# Reading substitutions in a minibinder against a chorismate pyruvate-lyase

The binder covers a mostly helical surface on a probable chorismate pyruvate-lyase from Pseudomonadota, where aromatic and aliphatic side chains lie alongside several arginines. It is a 63-residue minibinder that lays two helices across this patch.

Target sequence: MKRSKWRTRFAGAYCDPILRSWLTEPDSLTARCQRASSAFRVRLLRYGKGQALADEAVEGKAGRHSAWVREVVLECDGVPVIFAHTTLSTARRGRMTRWMAGLGSRSLGSLLFAYPGFKRGGIEFLRLDRCHPLYRRAAALGAGRKSLWARRSLHRLGGQQVLVTEVFLPAITLLK

Starting binder: SQEEKVRRVEKELFDAFDELVRLYDAWKALGGIDPKAEKAYKKQVKKVHKVYAKLEREYDKLD

Structure prediction before any mutation:
Amino acid sequence: MKRSKWRTRFAGAYCDPILRSWLTEPDSLTARCQRASSAFRVRLLRYGKGQALADEAVEGKAGRHSAWVREVVLECDGVPVIFAHTTLSTARRGRMTRWMAGLGSRSLGSLLFAYPGFKRGGIEFLRLDRCHPLYRRAAALGAGRKSLWARRSLHRLGGQQVLVTEVFLPAITLLK
Amino acid sequence: SQEEKVRRVEKELFDAFDELVRLYDAWKALGGIDPKAEKAYKKQVKKVHKVYAKLEREYDKLD
Repeated sequence: MKRSKWRTRFAGAYCDPILRSWLTEPDSLTARCQRASSAFRVRLLRYGKGQALADEAVEGKAGRHSAWVREVVLECDGVPVIFAHTTLSTARRGRMTRWMAGLGSRSLGSLLFAYPGFKRGGIEFLRLDRCHPLYRRAAALGAGRKSLWARRSLHRLGGQQVLVTEVFLPAITLLK
Repeated sequence: SQEEKVRRVEKELFDAFDELVRLYDAWKALGGIDPKAEKAYKKQVKKVHKVYAKLEREYDKLD
């Protein structure tokens, strides 16, 4: 599989202005979803052992390697708007993977912004091609054949790293 | 048991996280300039720091 080329600047040569506003949101996406809807829900899709994606690098390991994977969907008024894929390395001494199992349907994103113990890295952006694993997972949540954008950022706590990737689903443009 | 103690501290951490997120969102909803909201948030940050450190010590005892 050819590695995807994540970019540190969003060069939005096209993009729906509402989608661009979401992609470049400087604060918590969860908080924004809550303000933009009457009923907001985080639905846990899975948490368990898996593989890091070919284009991911966590804790100095690049490419496919054993990892803990957490996936959620953010739903606004019953409609999926953001799919989040979180990757943690299994090679760490820290215990983030253990307490993350108890996180349930809590928004990891809200916590990452609220707790200054998390050190946040820069945001990267990618327009997903249709063969990207995250495109296919997001398409199952109602994306159809539409173009999908993702952003990701690396976060650190207690010497352990977590990579959070958010895929913006088409319904996001119905929110303000 | 040590596992049970760890789980109790994990619950304490999650409760502290939930309150932290609530206070952060409330502070930001006021534009990030309200001194009372900021003070409440910063107090909760200190509590989360303490609970997280406590949990790490309890994890170390599992081995």

Every structure and binding outcome here comes from computation, with nothing measured experimentally. Substitutions are always in the binder, and each mutant is built from and compared with the current lead, which is initially the starting design.

## 1. D18Q and V45M

D18 on helix 1 forms a salt bridge with target R106, while V45 on helix 2 rests against target P116. With both replaced, computed binding goes down sharply. M45 still meets the proline, but Q18 has no lasting partner. The lost charge pair is a plausible cause, although this mutant cannot separate the two substitutions.

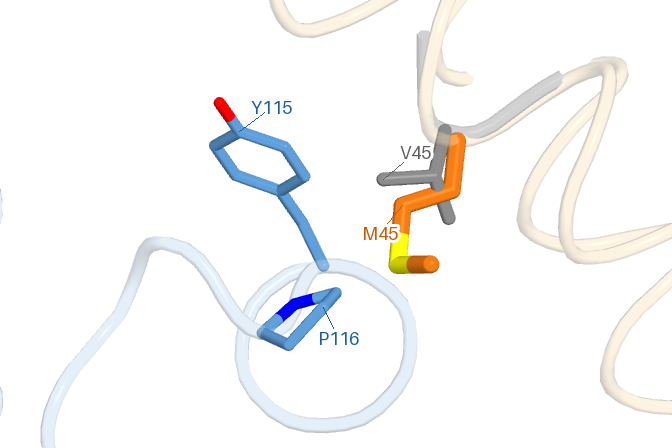
V45M beside target Y115 and P116, with the old side chain gray, the new one orange and target residues blue. Dashes in these pictures mark polar contacts in a single prediction; the description keeps to bonds found in a majority of the models.

## 2. V45W

Here only the valine against target P116 changes, becoming tryptophan. The mutant comes out behind in the prediction. W45 touches the same proline and gains no other partner, which suggests that this spot has little use for a large ring.

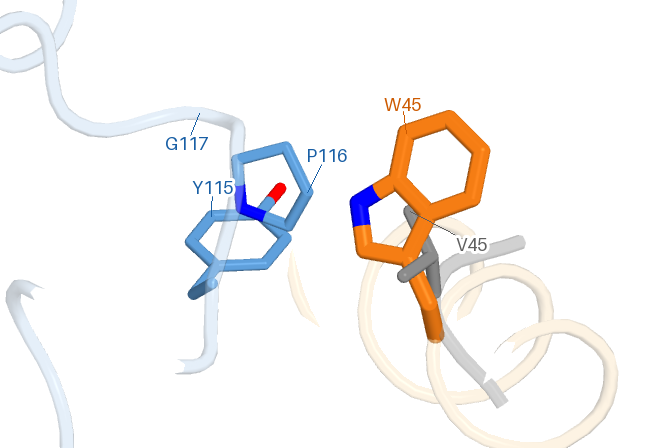
V45W near target Y115, P116 and G117.

## 3. V21F and K28H

Both positions are on helix 1, where V21 sits against target S110 and K28 makes no persistent contact. The pair is predicted to be strongly deleterious. F21 keeps S110 and reaches target T30 and Q34, while H28 stays unengaged. A bulky hydrophobic ring may suit these polar neighbors poorly, though K28H could also contribute.

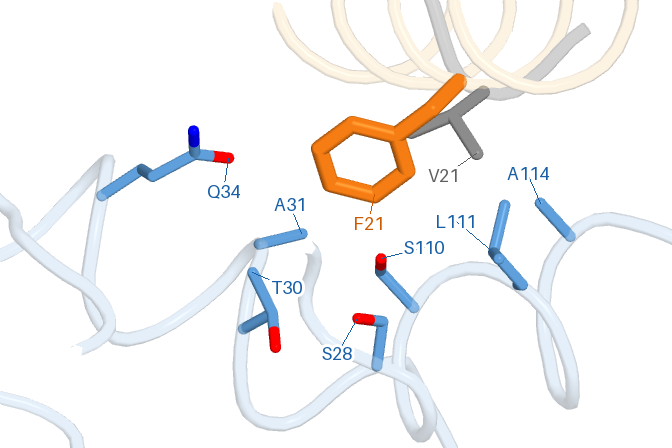
V21F among target residues including T30, Q34 and S110.

## 4. L20F and Y52F

L20 on helix 1 nestles against target A114 and Y115, and Y52 on helix 2 meets target L157. This mutant falls far behind in the prediction.

The binder shifts, leaving F20 without a stable contact and placing F52 against target W99, L111 and Y115. Binder F17 trades W99 for target R106 and S110, and D18 and V21 lose packing. The larger residue at 20 may disturb the fit, but its effect is not isolated.

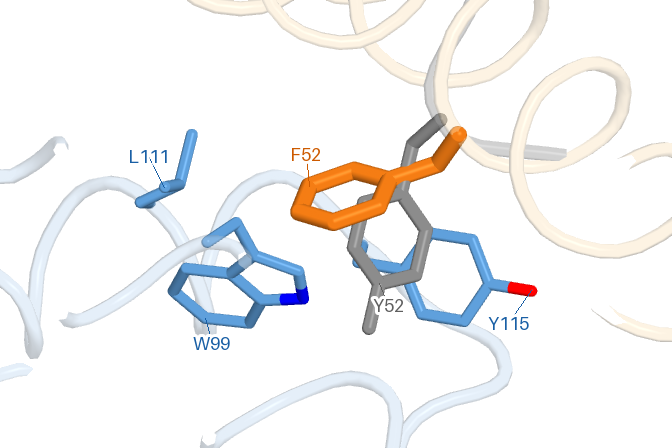
Y52F near target W99, L111 and Y115, with the old binder overlaid on the new pose.

## 5. I33T and Y52K

I33 lies in the binder's loop with no regular target partner, while Y52 leans on target L157. Together the substitutions are predicted to be neutral, so the starting design remains the current lead. T33 stays out of contact, and K52 touches target Y115 and L157. Lysine's long aliphatic stem may replace some of the ring's packing.

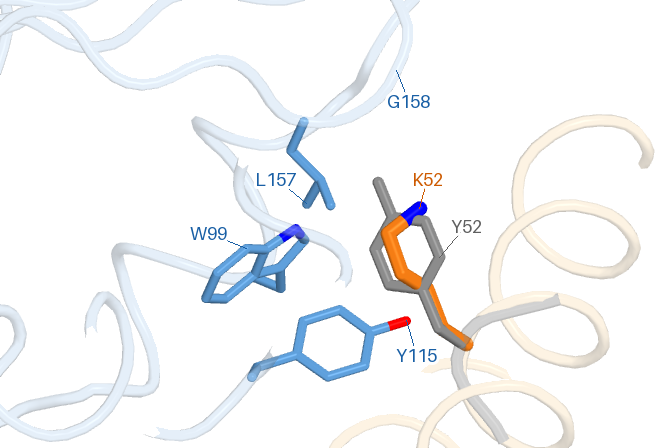
Y52K beside target W99, Y115, L157 and G158.

## 6. L55A

L55 on helix 2 lies against target W99, and alanine removes most of its side chain. Computed binding stays about level, and the substitution is not kept. A55 no longer reaches the tryptophan, so this contact appears dispensable, perhaps because binder F17 also covers W99.

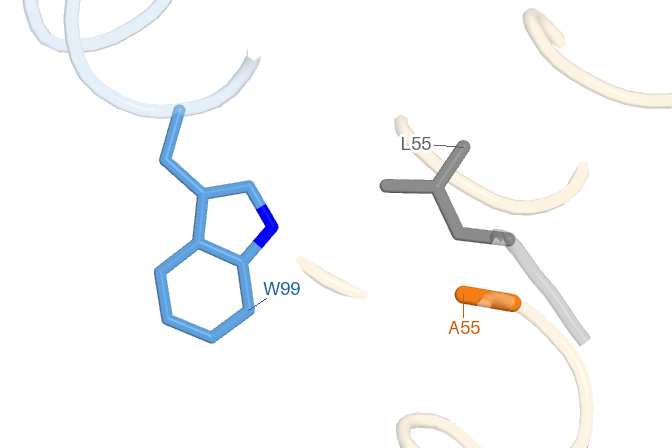
L55A next to target W99.

## 7. F17Y

F17 on helix 1 contacts target W99 and L111, and tyrosine adds a hydroxyl to its ring. Computed binding goes up, making this mutant the current lead.

The binder settles differently, with Y17 against target R106, S110 and L111. Binder L13 and F14 also gain L111, and Y24 reaches target Q34, while the E3 salt bridge and some packing by D18 and L20 disappear. The hydroxyl may favor the more polar surroundings, though the benefit could come from the whole rearrangement.

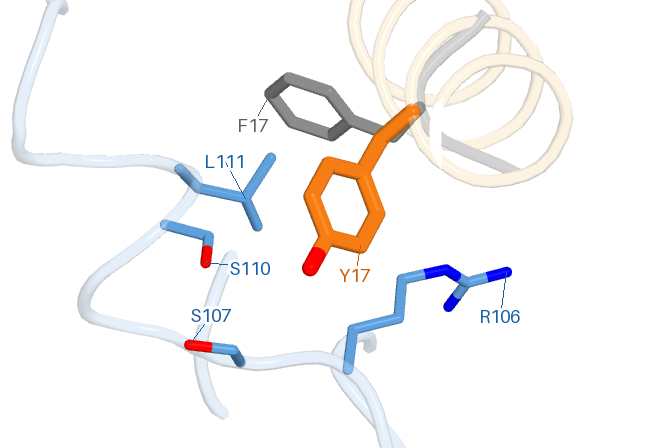
F17Y near target R106, S107, S110 and L111, with the old binder overlaid on the new pose.

## 8. Y52F

In the current lead, Y52 hydrogen-bonds to the backbone of target L111 and touches target A114, Y115 and P116. Removing its hydroxyl is predicted to be deleterious. F52 retains that packing and adds contact with target W99 and L111, while binder E3 and D60 gain salt bridges. These additions apparently fail to repay the hydrogen bond lost in this pose.

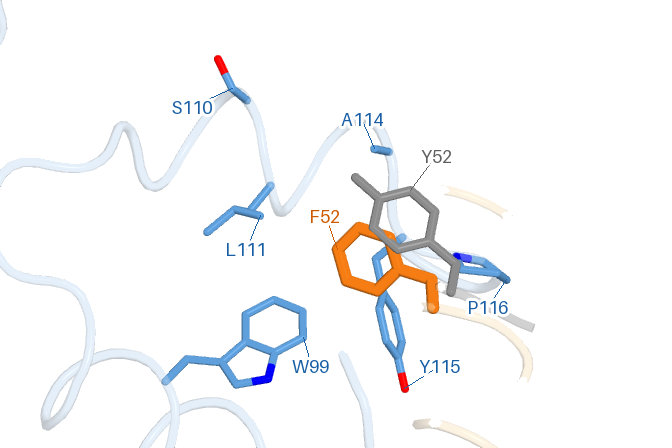
Y52F among target residues including W99, L111 and Y115.

## 9. F14L

F14 on helix 1 spans target G102, L103, R106 and L111. With leucine there, the mutant comes out ahead in the prediction, and the current lead now carries F14L and F17Y.

L14 touches only G102, and the binder moves again. Y17 leaves target R106 and S110 for W99, which binder E10 also meets, and E3 recovers its salt bridge to target R98. A smaller hydrophobic residue plausibly lets the whole helix seat better, even though it touches less itself.

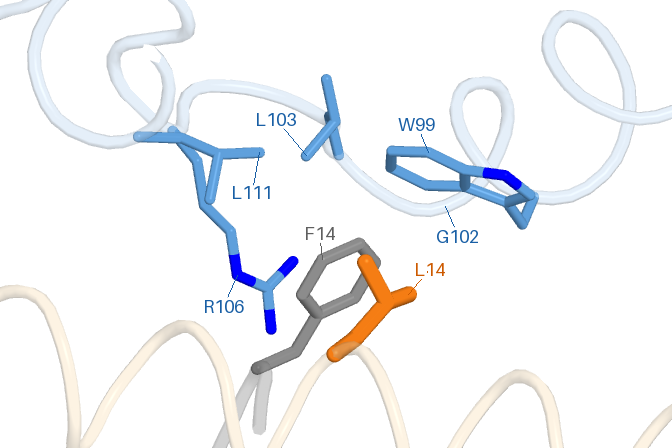
F14L beside target W99, G102, L103, R106 and L111.

## 10. V6W

V6 on helix 1 only grazes target R98. Putting tryptophan there sends computed binding steeply down. The mutant has no reliably modelled binding arrangement, so contacts cannot explain the loss. One possibility is that the ring crowds the salt bridges around R98.

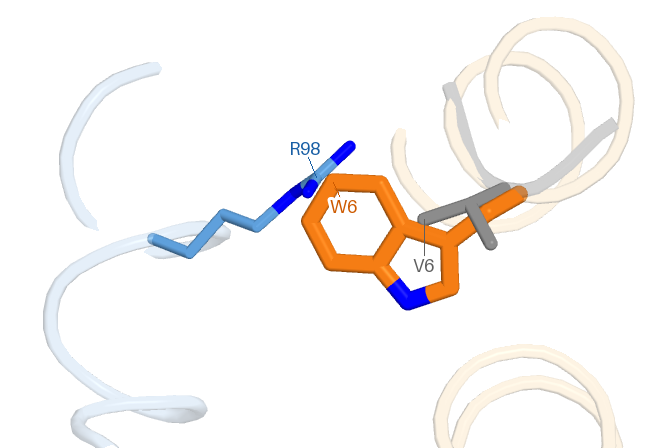
V6W near target R98, with the mutant placed on the earlier design's pose.

## 11. Y17F and V48A

Y17 now rests on target W99, L111 and Y115, and V48 on helix 2 also contacts Y115. Trimming both is predicted to be highly deleterious, and the binder's placement becomes uncertain. Both substitutions could weaken packing around Y115, but this pair alone cannot assign the blame.

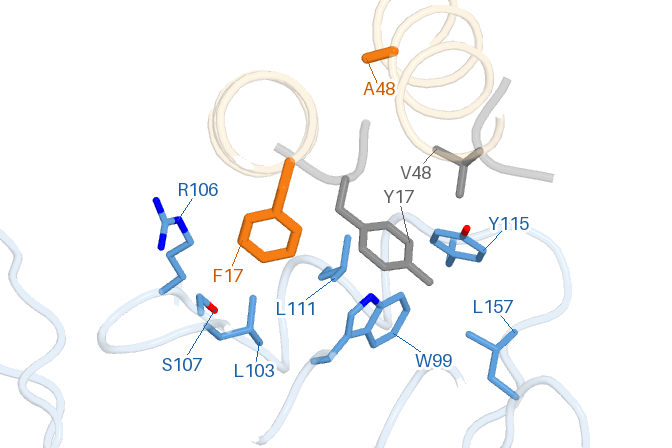
Y17F and V48A with target residues including W99, L111 and Y115.

## 12. D18N

D18 lies against target R106 and pairs with its positive charge. Asparagine offers a similar shape without a charge. The mutant lands far behind in the prediction. N18 still touches R106 and hydrogen-bonds to it, so the negative charge itself is probably what matters here.

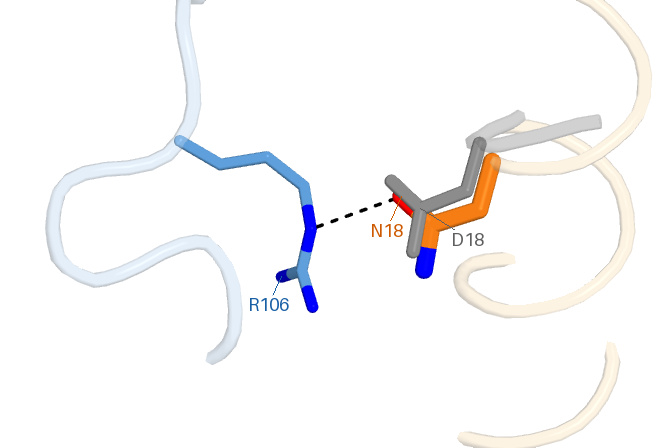
D18N next to target R106.

## 13. E3R

E3, near the start of helix 1, makes a salt bridge with target R98. Reversing its charge lowers computed binding by a wide margin. R3 finds no stable partner, and binder R7 is no longer close to R98. Replacing attraction with repulsion likely loosens this end of the helix.

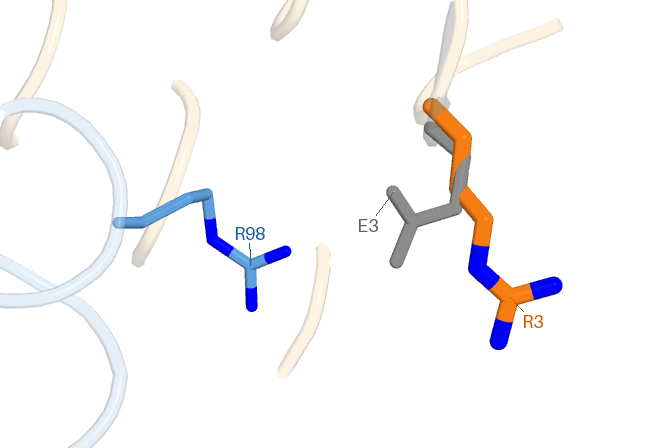
E3R next to target R98.

## 14. V48A

V48, which touches target Y115, now becomes alanine with Y17 left in place. This substitution alone is predicted to be severely deleterious, and no dependable pose emerges. It is therefore enough to account for mutant 11. Valine's branched side chain probably gives Y115 support that a methyl group cannot.

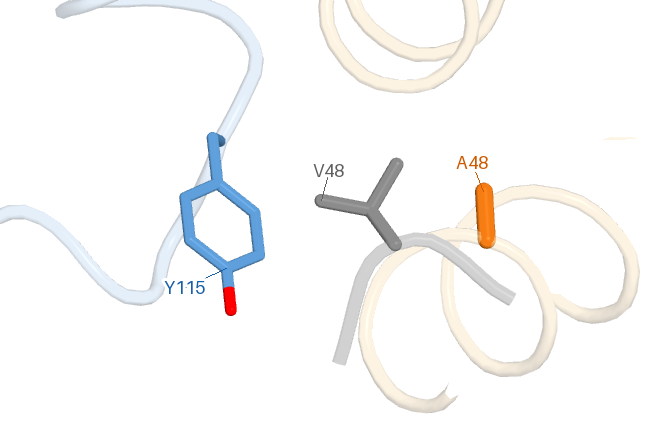
V48A near target Y115, with the mutant placed on the earlier design's pose.

## 15. L14K

L14 sits over target G102, and lysine brings a positive charge to that spot. Computed binding drops heavily. The binder cannot be placed with any certainty, leaving no contacts to interpret. Partly burying a charge near target R106 would plausibly be costly.

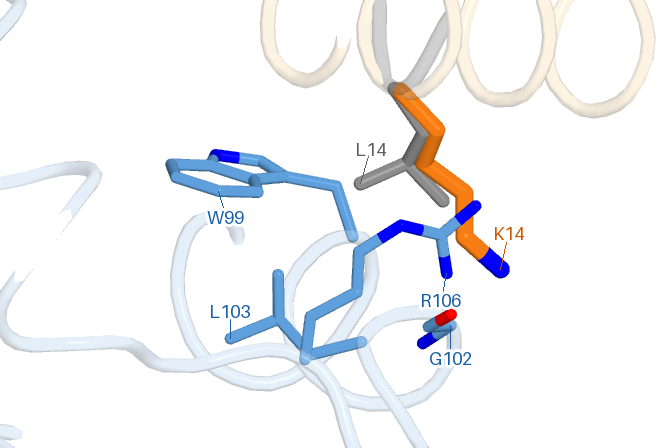
L14K near target W99, G102, L103 and R106, with the mutant placed on the earlier design's pose.

## 16. Y17W

Tryptophan enlarges the ring that contacts target W99, L111 and Y115. In the prediction, this mutant comes out behind the current lead. W17 keeps those partners and adds target F118, and binder V21 gains L111. However, binder E10 loses W99, and E56 loses a salt bridge with target R92. The extra bulk may compromise the overall fit.

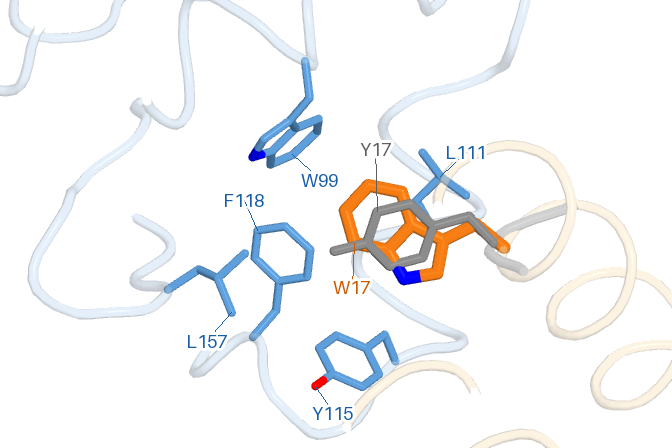
Y17W among target W99, L111, Y115, F118 and L157.

## 17. Y17F and H49D

Y17 meets target W99, L111 and Y115, while H49 on helix 2 touches Y115 and hydrogen-bonds to it. The combination is predicted to be beneficial and becomes the current lead, retaining F14L.

F17 holds W99 and L111, and D49 preserves both interactions with Y115. Binder Y52 gains packing and a hydrogen bond with W99, and Y59 bonds to that tryptophan's backbone. Aspartate may be a good acceptor for the target's tyrosine hydroxyl, but neither substitution can be credited alone. Binder D63 loses a salt bridge to target R95, and the E10 and E56 contacts lost in mutant 16 vanish here too, so those losses alone do not explain that earlier result.

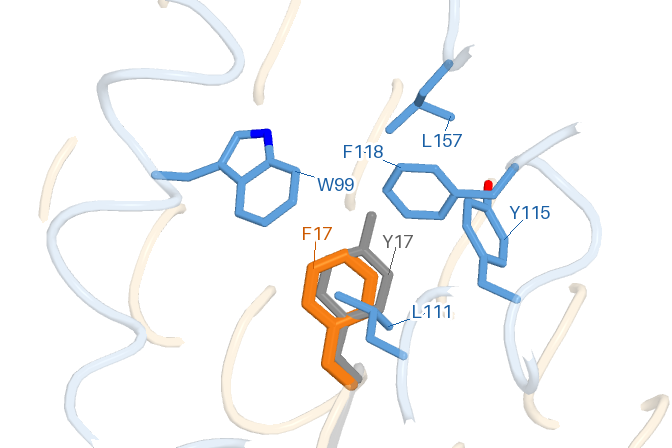
Y17F among target W99, L111, Y115, F118 and L157.

## 18. D49A and E56F

On helix 2, D49 hydrogen-bonds to target Y115 and E56 forms a salt bridge with target R95. Without these acids, computed binding goes far down. A49 only brushes Y115, and F56 lies against R95 with no charge pairing. Binder F17 and V45 pick up contact with Y115, but this seemingly cannot replace the polar interactions, whose separate costs remain unknown.

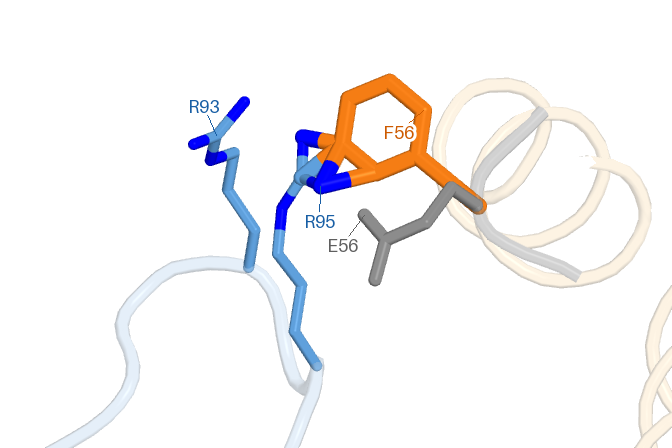
E56F beside target R93 and R95.

## 19. Y52F

Y52 now hydrogen-bonds to target W99 and rests against both W99 and L157. Losing the hydroxyl is predicted to be roughly neutral, and the current lead stays. F52 keeps both packing partners and adds target Y115. The contrast with mutant 8 suggests that the hydroxyl's value depends on the pose and its bonding partner.

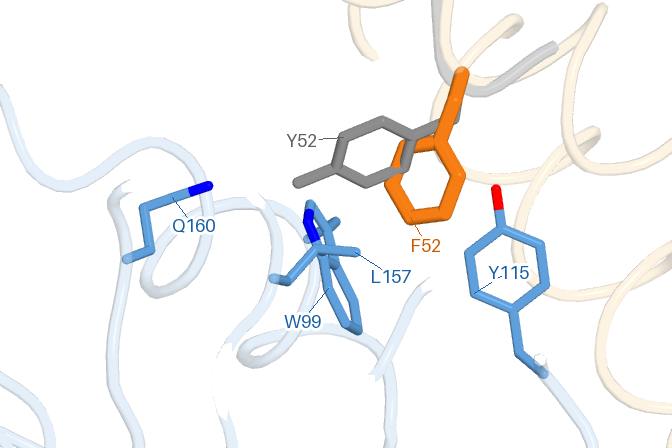
Y52F beside target W99, Y115, L157 and Q160.

## The best design and what the target favors

Mutant 17 is the best overall, coming out far ahead of the start in the prediction with a confidently modelled interface. It differs only by F14L and H49D, because position 17 returns to phenylalanine.

Final binder: SQEEKVRRVEKELLDAFDELVRLYDAWKALGGIDPKAEKAYKKQVKKVDKVYAKLEREYDKLD

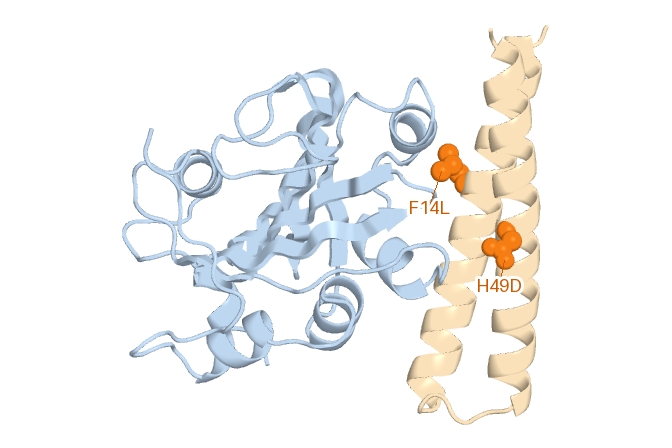
The final complex, with the target pale blue, the binder pale orange and side chains that differ from the start as orange spheres.

The predictions favor a hydrophobic center with carefully sized side chains: leucine at binder position 14 over target G102, phenylalanine or tyrosine at 17 against target W99 and L111, and valine at 48 against target Y115. A hydrogen-bonding residue at 49 and aliphatic residues at 20 and 21 also appear suitable, although that evidence comes from paired substitutions. Position 55 tolerates alanine in the starting design, while tolerance at 52 depends on the pose.

Around this center, computed binding favors acids facing the target's arginines, most clearly binder E3 with R98 and D18 with R106, and possibly E56 with R95. The predictions argue against neutralizing or reversing those charges, placing lysine at 14, shrinking 48 to alanine, or introducing tryptophan at 6, 17 or 45.